The target is the tail assembly chaperone from Adonisia turfae.

Target sequence: MLLKYNPRKVQPAAQGVRYLDGVPIRPGINYDLSEGQIETIKAHPSLSRYEEWGAIEWVKGGGEVEAKPEAKSEADKLARLGALDDLTVDEAEKIVDVEHDVDLLQAWANRDKRVTLRNAINQRISEVQEGRA

Starting nanobody, numbered sequentially: QVQLQESGGGLVQAGGSLRLSCTASGRTEGLNLIGWFRQAPGKEREFVATVNWSRGITDYADSVKGRFTISRDNAKNTVYLQMNSLKPEDTAVYYCAATERLRPGSLLFRFYWGQGTQVTVSS

Every structure and outcome here comes from computation, and none has been measured in an assay.

What do N32G in the binder's CDR1 and R103L in its CDR3 do?

Result: The pair is expected to make little difference, so the starting design stays. Both positions are peripheral. Gly32 keeps only a faint contact with target Asp86, while position 103 goes from grazing target Glu64 to grazing Val17 and Tyr19 as the binder repositions.

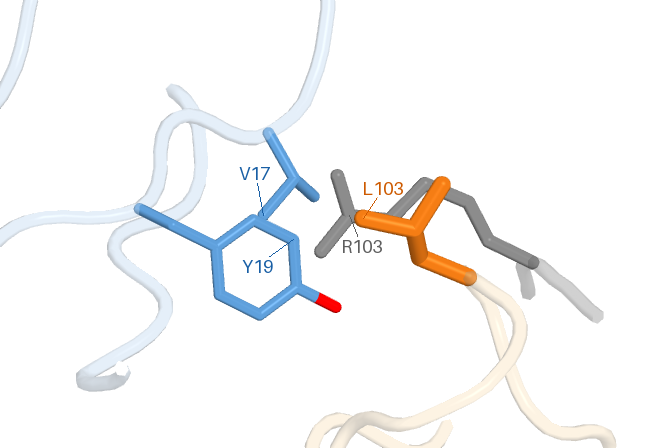
R103L near target Val17 and Tyr19, with the old binder laid onto the new pose; close-ups show old side chains in gray, new ones in orange and target residues in blue. Dashes in these pictures mark polar contacts in a single prediction; a bond that most other predictions lack is treated as absent in the text.

How do R103N and F111V, both in CDR3, fare?

Result: No real change is expected, and neither is kept. Asn103 only brushes the target. Phe111 rests against target Ala75 and Ala79, whereas the smaller valine reaches just Ala75. Binder Thr99 picks up Ala79 in the altered pose, which may compensate.

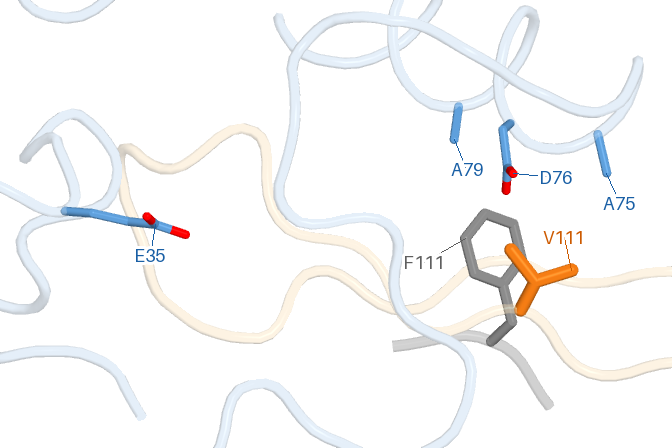
F111V with target Glu35, Ala75, Asp76 and Ala79.

What about L107D in CDR3?

Result: It is expected to be neutral and is left behind. Leu107 lies against target Ile95, while aspartate finds no lasting partner and the binder moves. That hydrophobic contact seems dispensable in the starting design.

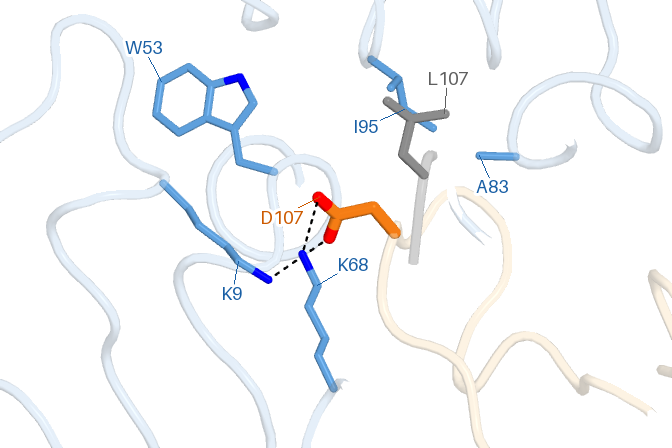
L107D with target Lys9, Trp53, Lys68, Ala83 and Ile95.

What happens with L108D and R110Q in CDR3?

Result: Together they are expected to help greatly, and this becomes the best design so far. Leu108 and Arg110 hardly engage the target. In the new pose, Asp108 nestles against target Leu20 and His44 and hydrogen-bonds to His44 and the Asp21 backbone, despite Asp21's like charge. Gln110 hydrogen-bonds to target Arg18 and the backbone of Gln15 and Val17.

Binder residues 107, 109 and 111 now form backbone hydrogen bonds with target Asp21, Tyr19 and Val17, much as neighboring β-strands do. The two polar side chains probably hold this pairing in register, though their separate shares are unknown.

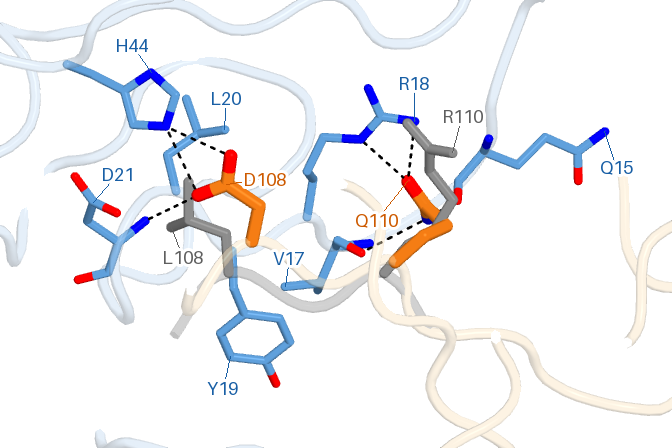
L108D and R110Q with target Gln15, Val17 to Asp21 and His44, the old binder laid onto the new pose.

What does F111L do in CDR3?

Result: This substitution is expected to help, and it joins the best design so far. Both residues make the backbone hydrogen bond to target Val17. Phenylalanine leans on target Tyr19 and Ala75, while leucine settles against Val17 itself, perhaps a snugger fit beside the paired backbones.

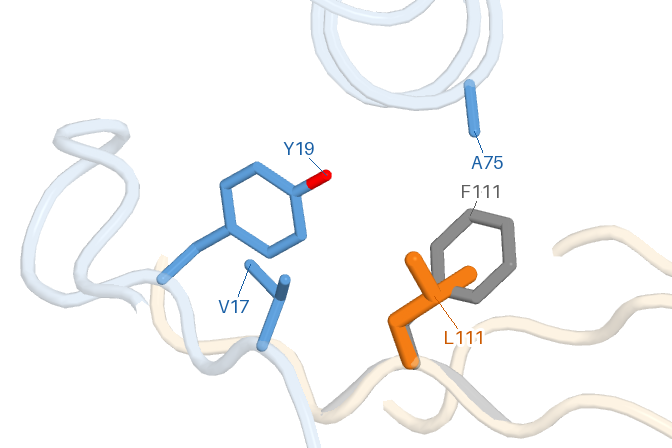
F111L with target Val17, Tyr19 and Ala75.

How does CDR3 take F109W and Q110R?

Result: They are expected to hurt badly and are dropped. Trp109 retains phenylalanine's contacts with target Tyr19 and Ala83 and adds Ala79. Arg110, however, loses glutamine's hydrogen bonds and brings a positive charge near target Arg18. Binder Leu111 also loses its backbone bond to Val17. Arginine is the likelier cause, though it is not tested alone.

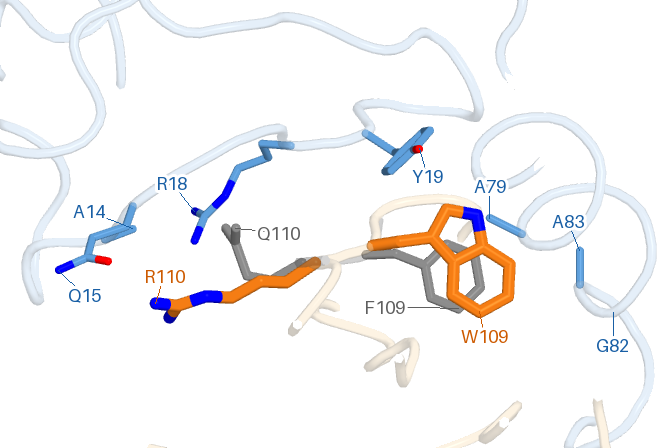
F109W and Q110R with target Ala14, Gln15, Arg18, Tyr19, Ala79, Gly82 and Ala83.

What follows from L31G and L33Q in CDR1?

Result: The pair is expected to help, and both enter the best design so far. Position 31 only skims target Asp86 before and after. Gln33 keeps leucine's contact with target Leu78 and extends to Gly82, while binder Phe47 gains Lys77 and Phe109 gains Ala79. A closer fit along this helical surface may explain the gain, but neither substitution can claim it alone.

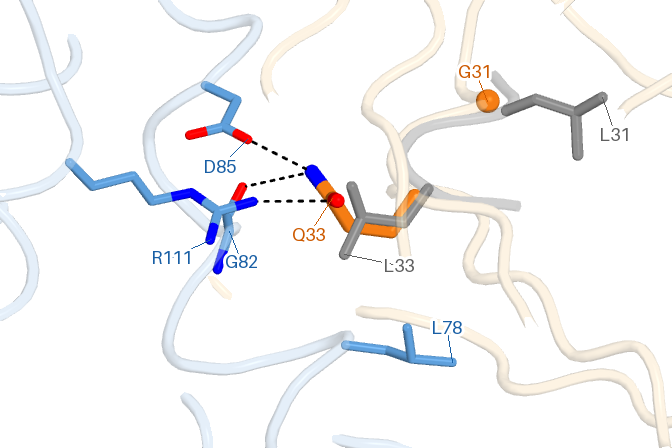
L33Q and L31G with target Leu78, Gly82, Asp85 and Arg111.

And Q33L in CDR1 with D108L in CDR3?

Result: A large loss is expected, so both are set aside. Leu33 touches target Leu78 and Gly82 just as glutamine does. Leu108 gives up aspartate's hold on target Leu20, Asp21 and His44 and gains nothing stable, which points to position 108 as the problem.

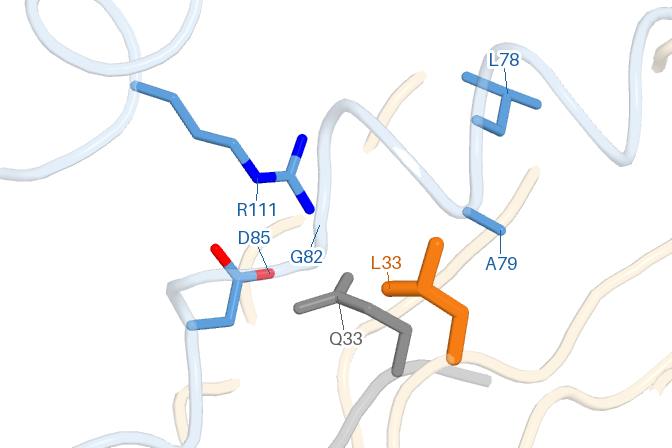
Q33L with target Leu78, Ala79, Gly82, Asp85 and Arg111.

What does D108Y do on its own?

Result: It is expected to hurt severely and is discarded. Tyrosine leaves the site at target Asp21 and His44 for Tyr31, and the binder shifts, losing contacts as distant as its Arg55 hydrogen bond to target Asp85. This single change suggests that the small, hydrogen-bonding aspartate helps position the whole nanobody.

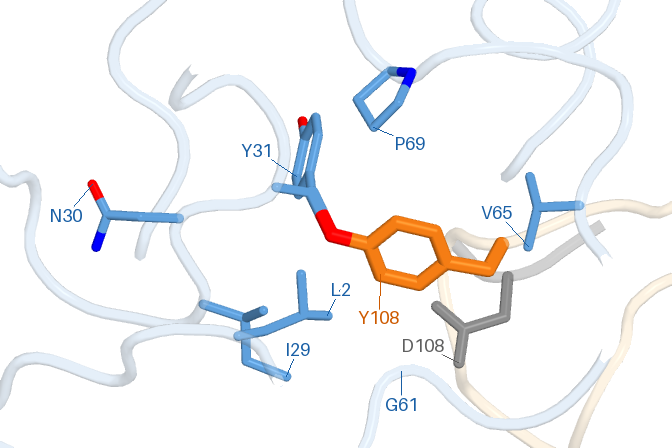
D108Y with target Leu2, Ile29, Asn30, Tyr31, Gly61, Val65 and Pro69, the old binder laid onto the new pose.

How do two valines, D108V and Q110V, fare in CDR3?

Result: These are expected to hurt greatly and are not kept. The complex cannot be modelled reliably, so there are no new contacts to read. Valine's side chain cannot supply the hydrogen bonds of Asp108 or Gln110, a plausible cause.

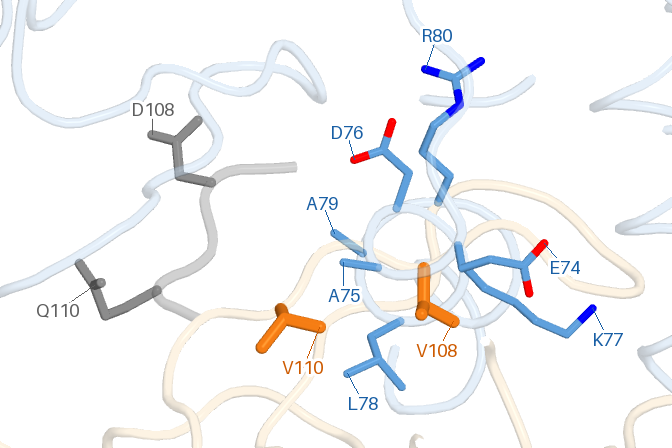
Q110V and D108V with target Glu74 to Arg80, the variant laid onto the earlier design's pose.

What comes of D108L with L111I?

Result: The design is expected to suffer heavily and is passed over. Leu108 again lacks a stable partner, and the binder moves. Ile111 touches target Ala75, abandoning leucine's contacts with Val17 and Tyr19 and its backbone bond. With Asp108 also gone, isoleucine's own effect is unclear.

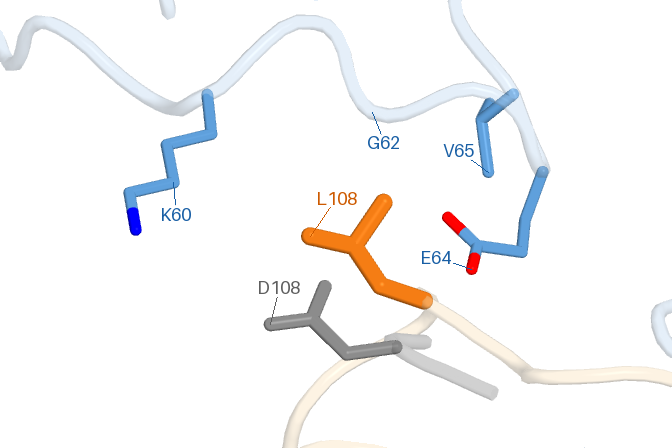
D108L with target Lys60, Gly62, Glu64 and Val65, the old binder laid onto the new pose.

What about T50D in CDR2 and F109R in CDR3?

Result: They are expected to hurt considerably, and neither stays. Thr50 only grazes the target, whereas Asp50 forms a salt bridge with target Arg111. Arg109 keeps phenylalanine's contacts with target Tyr19 and Ala83 but loses Ala79, and binder Gln33 loses Leu78. A charge may sit poorly in that largely nonpolar patch, though either substitution could be responsible.

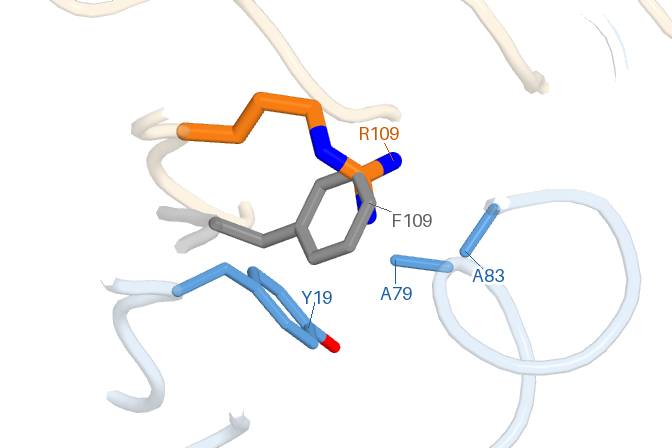
F109R with target Tyr19, Ala79 and Ala83.

How does G105H combine with D108L in CDR3?

Result: The combination is expected to hurt substantially and is dropped. His105 rests against target Glu91, which glycine only brushes. Leu108 ends up at target Tyr31 in a displaced pose, and the loss of aspartate's hydrogen bonds probably dominates again.

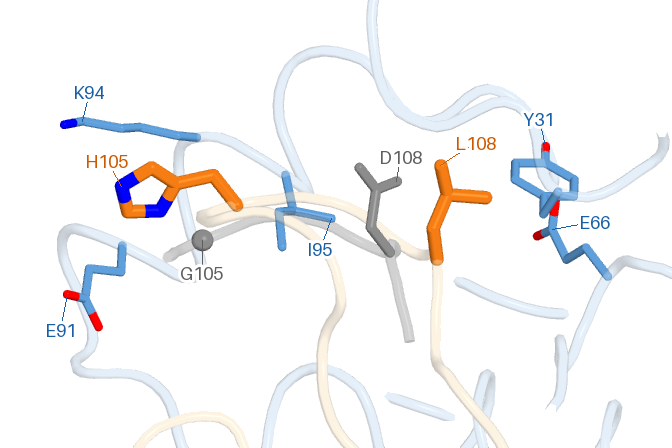
D108L and G105H with target Tyr31, Glu66, Glu91, Lys94 and Ile95, the old binder laid onto the new pose.

What do N32F in CDR1 and L111M in CDR3 bring?

Result: This pair is expected to hurt, so it is not adopted. Asn32 lightly touches target Leu78, Gly82, Ala83 and Asp86, and phenylalanine retains only the last. Met111 preserves leucine's contacts and adds target Ala75. The contacts offer no clear explanation.

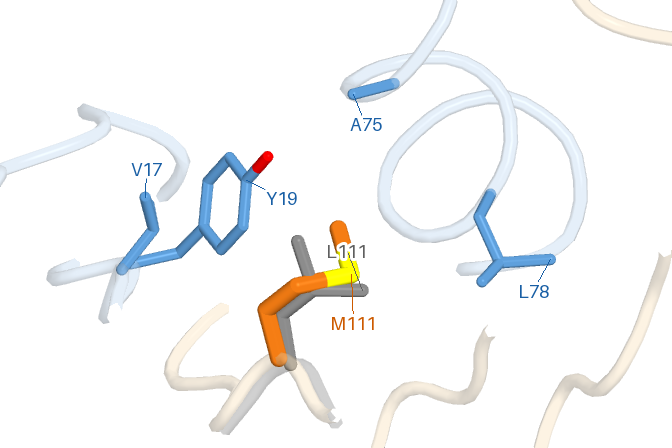
L111M with target Val17, Tyr19, Ala75 and Leu78.

What does R103N do alone?

Result: It is expected to neither help nor hurt, and Arg103 stays. Arginine only skirts target Asp21, His44, Pro45 and Ser46, so little seems lost when asparagine falls out of reach.

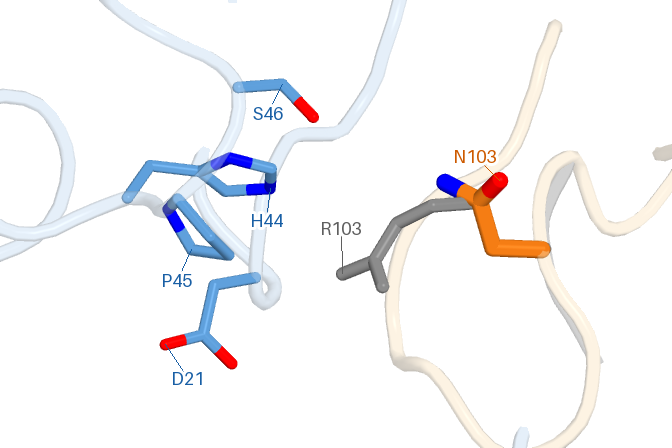
R103N with target Asp21, His44, Pro45 and Ser46.

What happens with D108L and Q110R together?

Result: Restoring these two starting residues is expected to hurt greatly, and the design is set aside. Their hydrogen bonds to the target disappear as the binder shifts. Leu108 has no consistent partner, and Arg110 merely grazes target Gly63 and Val65. The later substitutions at 31, 33 and 111 do not appear to make up for this.

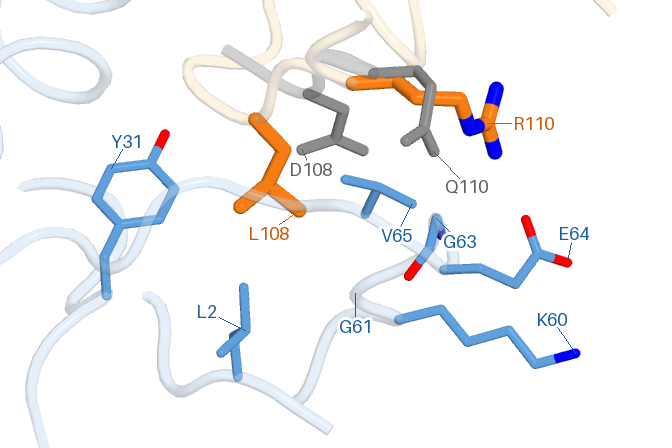
D108L and Q110R with target Leu2, Tyr31, Lys60, Gly61 and Gly63 to Val65, the old binder laid onto the new pose.

How do I57V in CDR2 and R101G in CDR3 fare?

Result: They are expected to hurt sharply and are not carried forward. The shorter Val57 keeps target Arg111 but loses Asp85. Gly101 forfeits arginine's salt bridge to target Asp86, its hydrogen bond to the Ala83 backbone and its contact with Leu87. That looks like the greater loss, though the two are not separated.

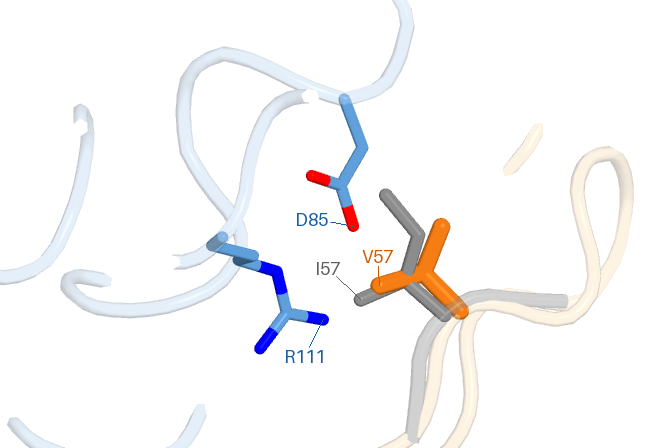
I57V with target Asp85 and Arg111.

What is the effect of Q33Y in CDR1 with R55D in CDR2?

Result: The pair is expected to hurt badly and is discarded. The bulky Tyr33 trades target Leu78 and Gly82 for Leu81. Arg55 lies against target Asp85 and Arg114 and hydrogen-bonds to the Asp85 backbone. Aspartate loses all of this, perhaps being too short or repelled by the acidic Asp85. Binder Ile57 loses its contacts too, and either substitution may contribute.

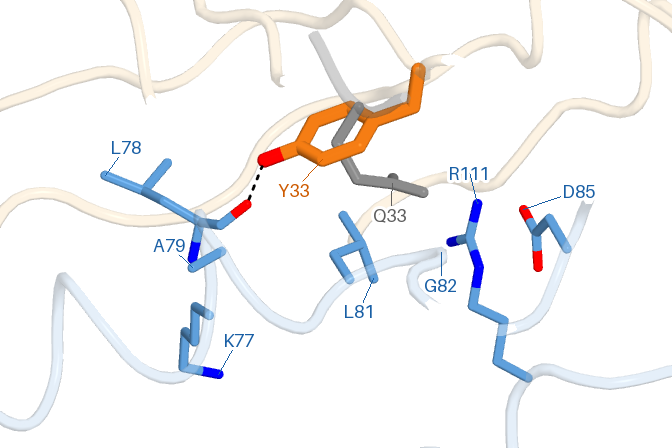
Q33Y with target Lys77, Leu78, Ala79, Leu81, Gly82, Asp85 and Arg111.

The best design overall carries L31G, L33Q, L108D, R110Q and F111L. It is predicted to be far better than the start, with a confidently modelled interface.

Final sequence: QVQLQESGGGLVQAGGSLRLSCTASGRTEGGNQIGWFRQAPGKEREFVATVNWSRGITDYADSVKGRFTISRDNAKNTVYLQMNSLKPEDTAVYYCAATERLRPGSLDFQLYWGQGTQVTVSS

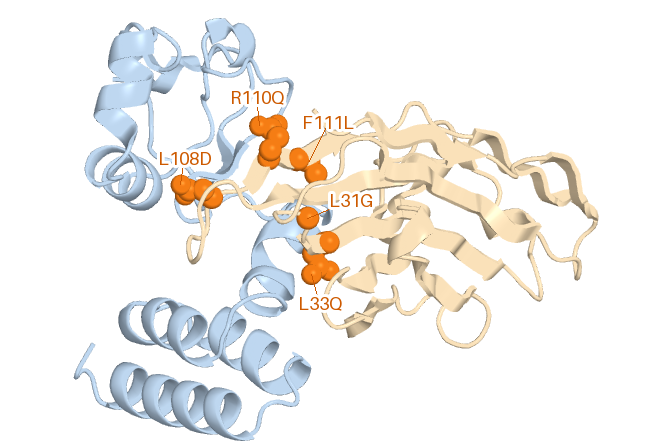
The final complex, with the target in pale blue, the binder in pale orange and side chains that differ from the start as orange spheres.

Above all, the predictions favor a CDR3 that pairs its backbone with target Val17 to Asp21. At binder position 108 they favor a small hydrogen-bonding side chain, aspartate, facing target Asp21 and His44. At 110 they favor neutral, polar glutamine beside target Arg18. The alternating positions suit hydrophobic residues, with Phe109 against target Tyr19, Ala79 and Ala83, and Leu111 against Val17 and Tyr19.

On the neighboring surface, the favored design sets binder Gln33, Phe37, Phe47 and Trp113 along the target's helical residues from Glu74 to Gly82. Binder Arg101 pairs with target Asp86, Arg55 and Ile57 meet Asp85, and Asp59 pairs with target Arg111. Binder position 103 appears tolerant.

The predictions most clearly disfavor hydrophobic or aromatic residues at 108. On evidence from paired substitutions only, they also argue against arginine or valine at 110, arginine at 109, tyrosine at 33, and removing Arg55 or Arg101.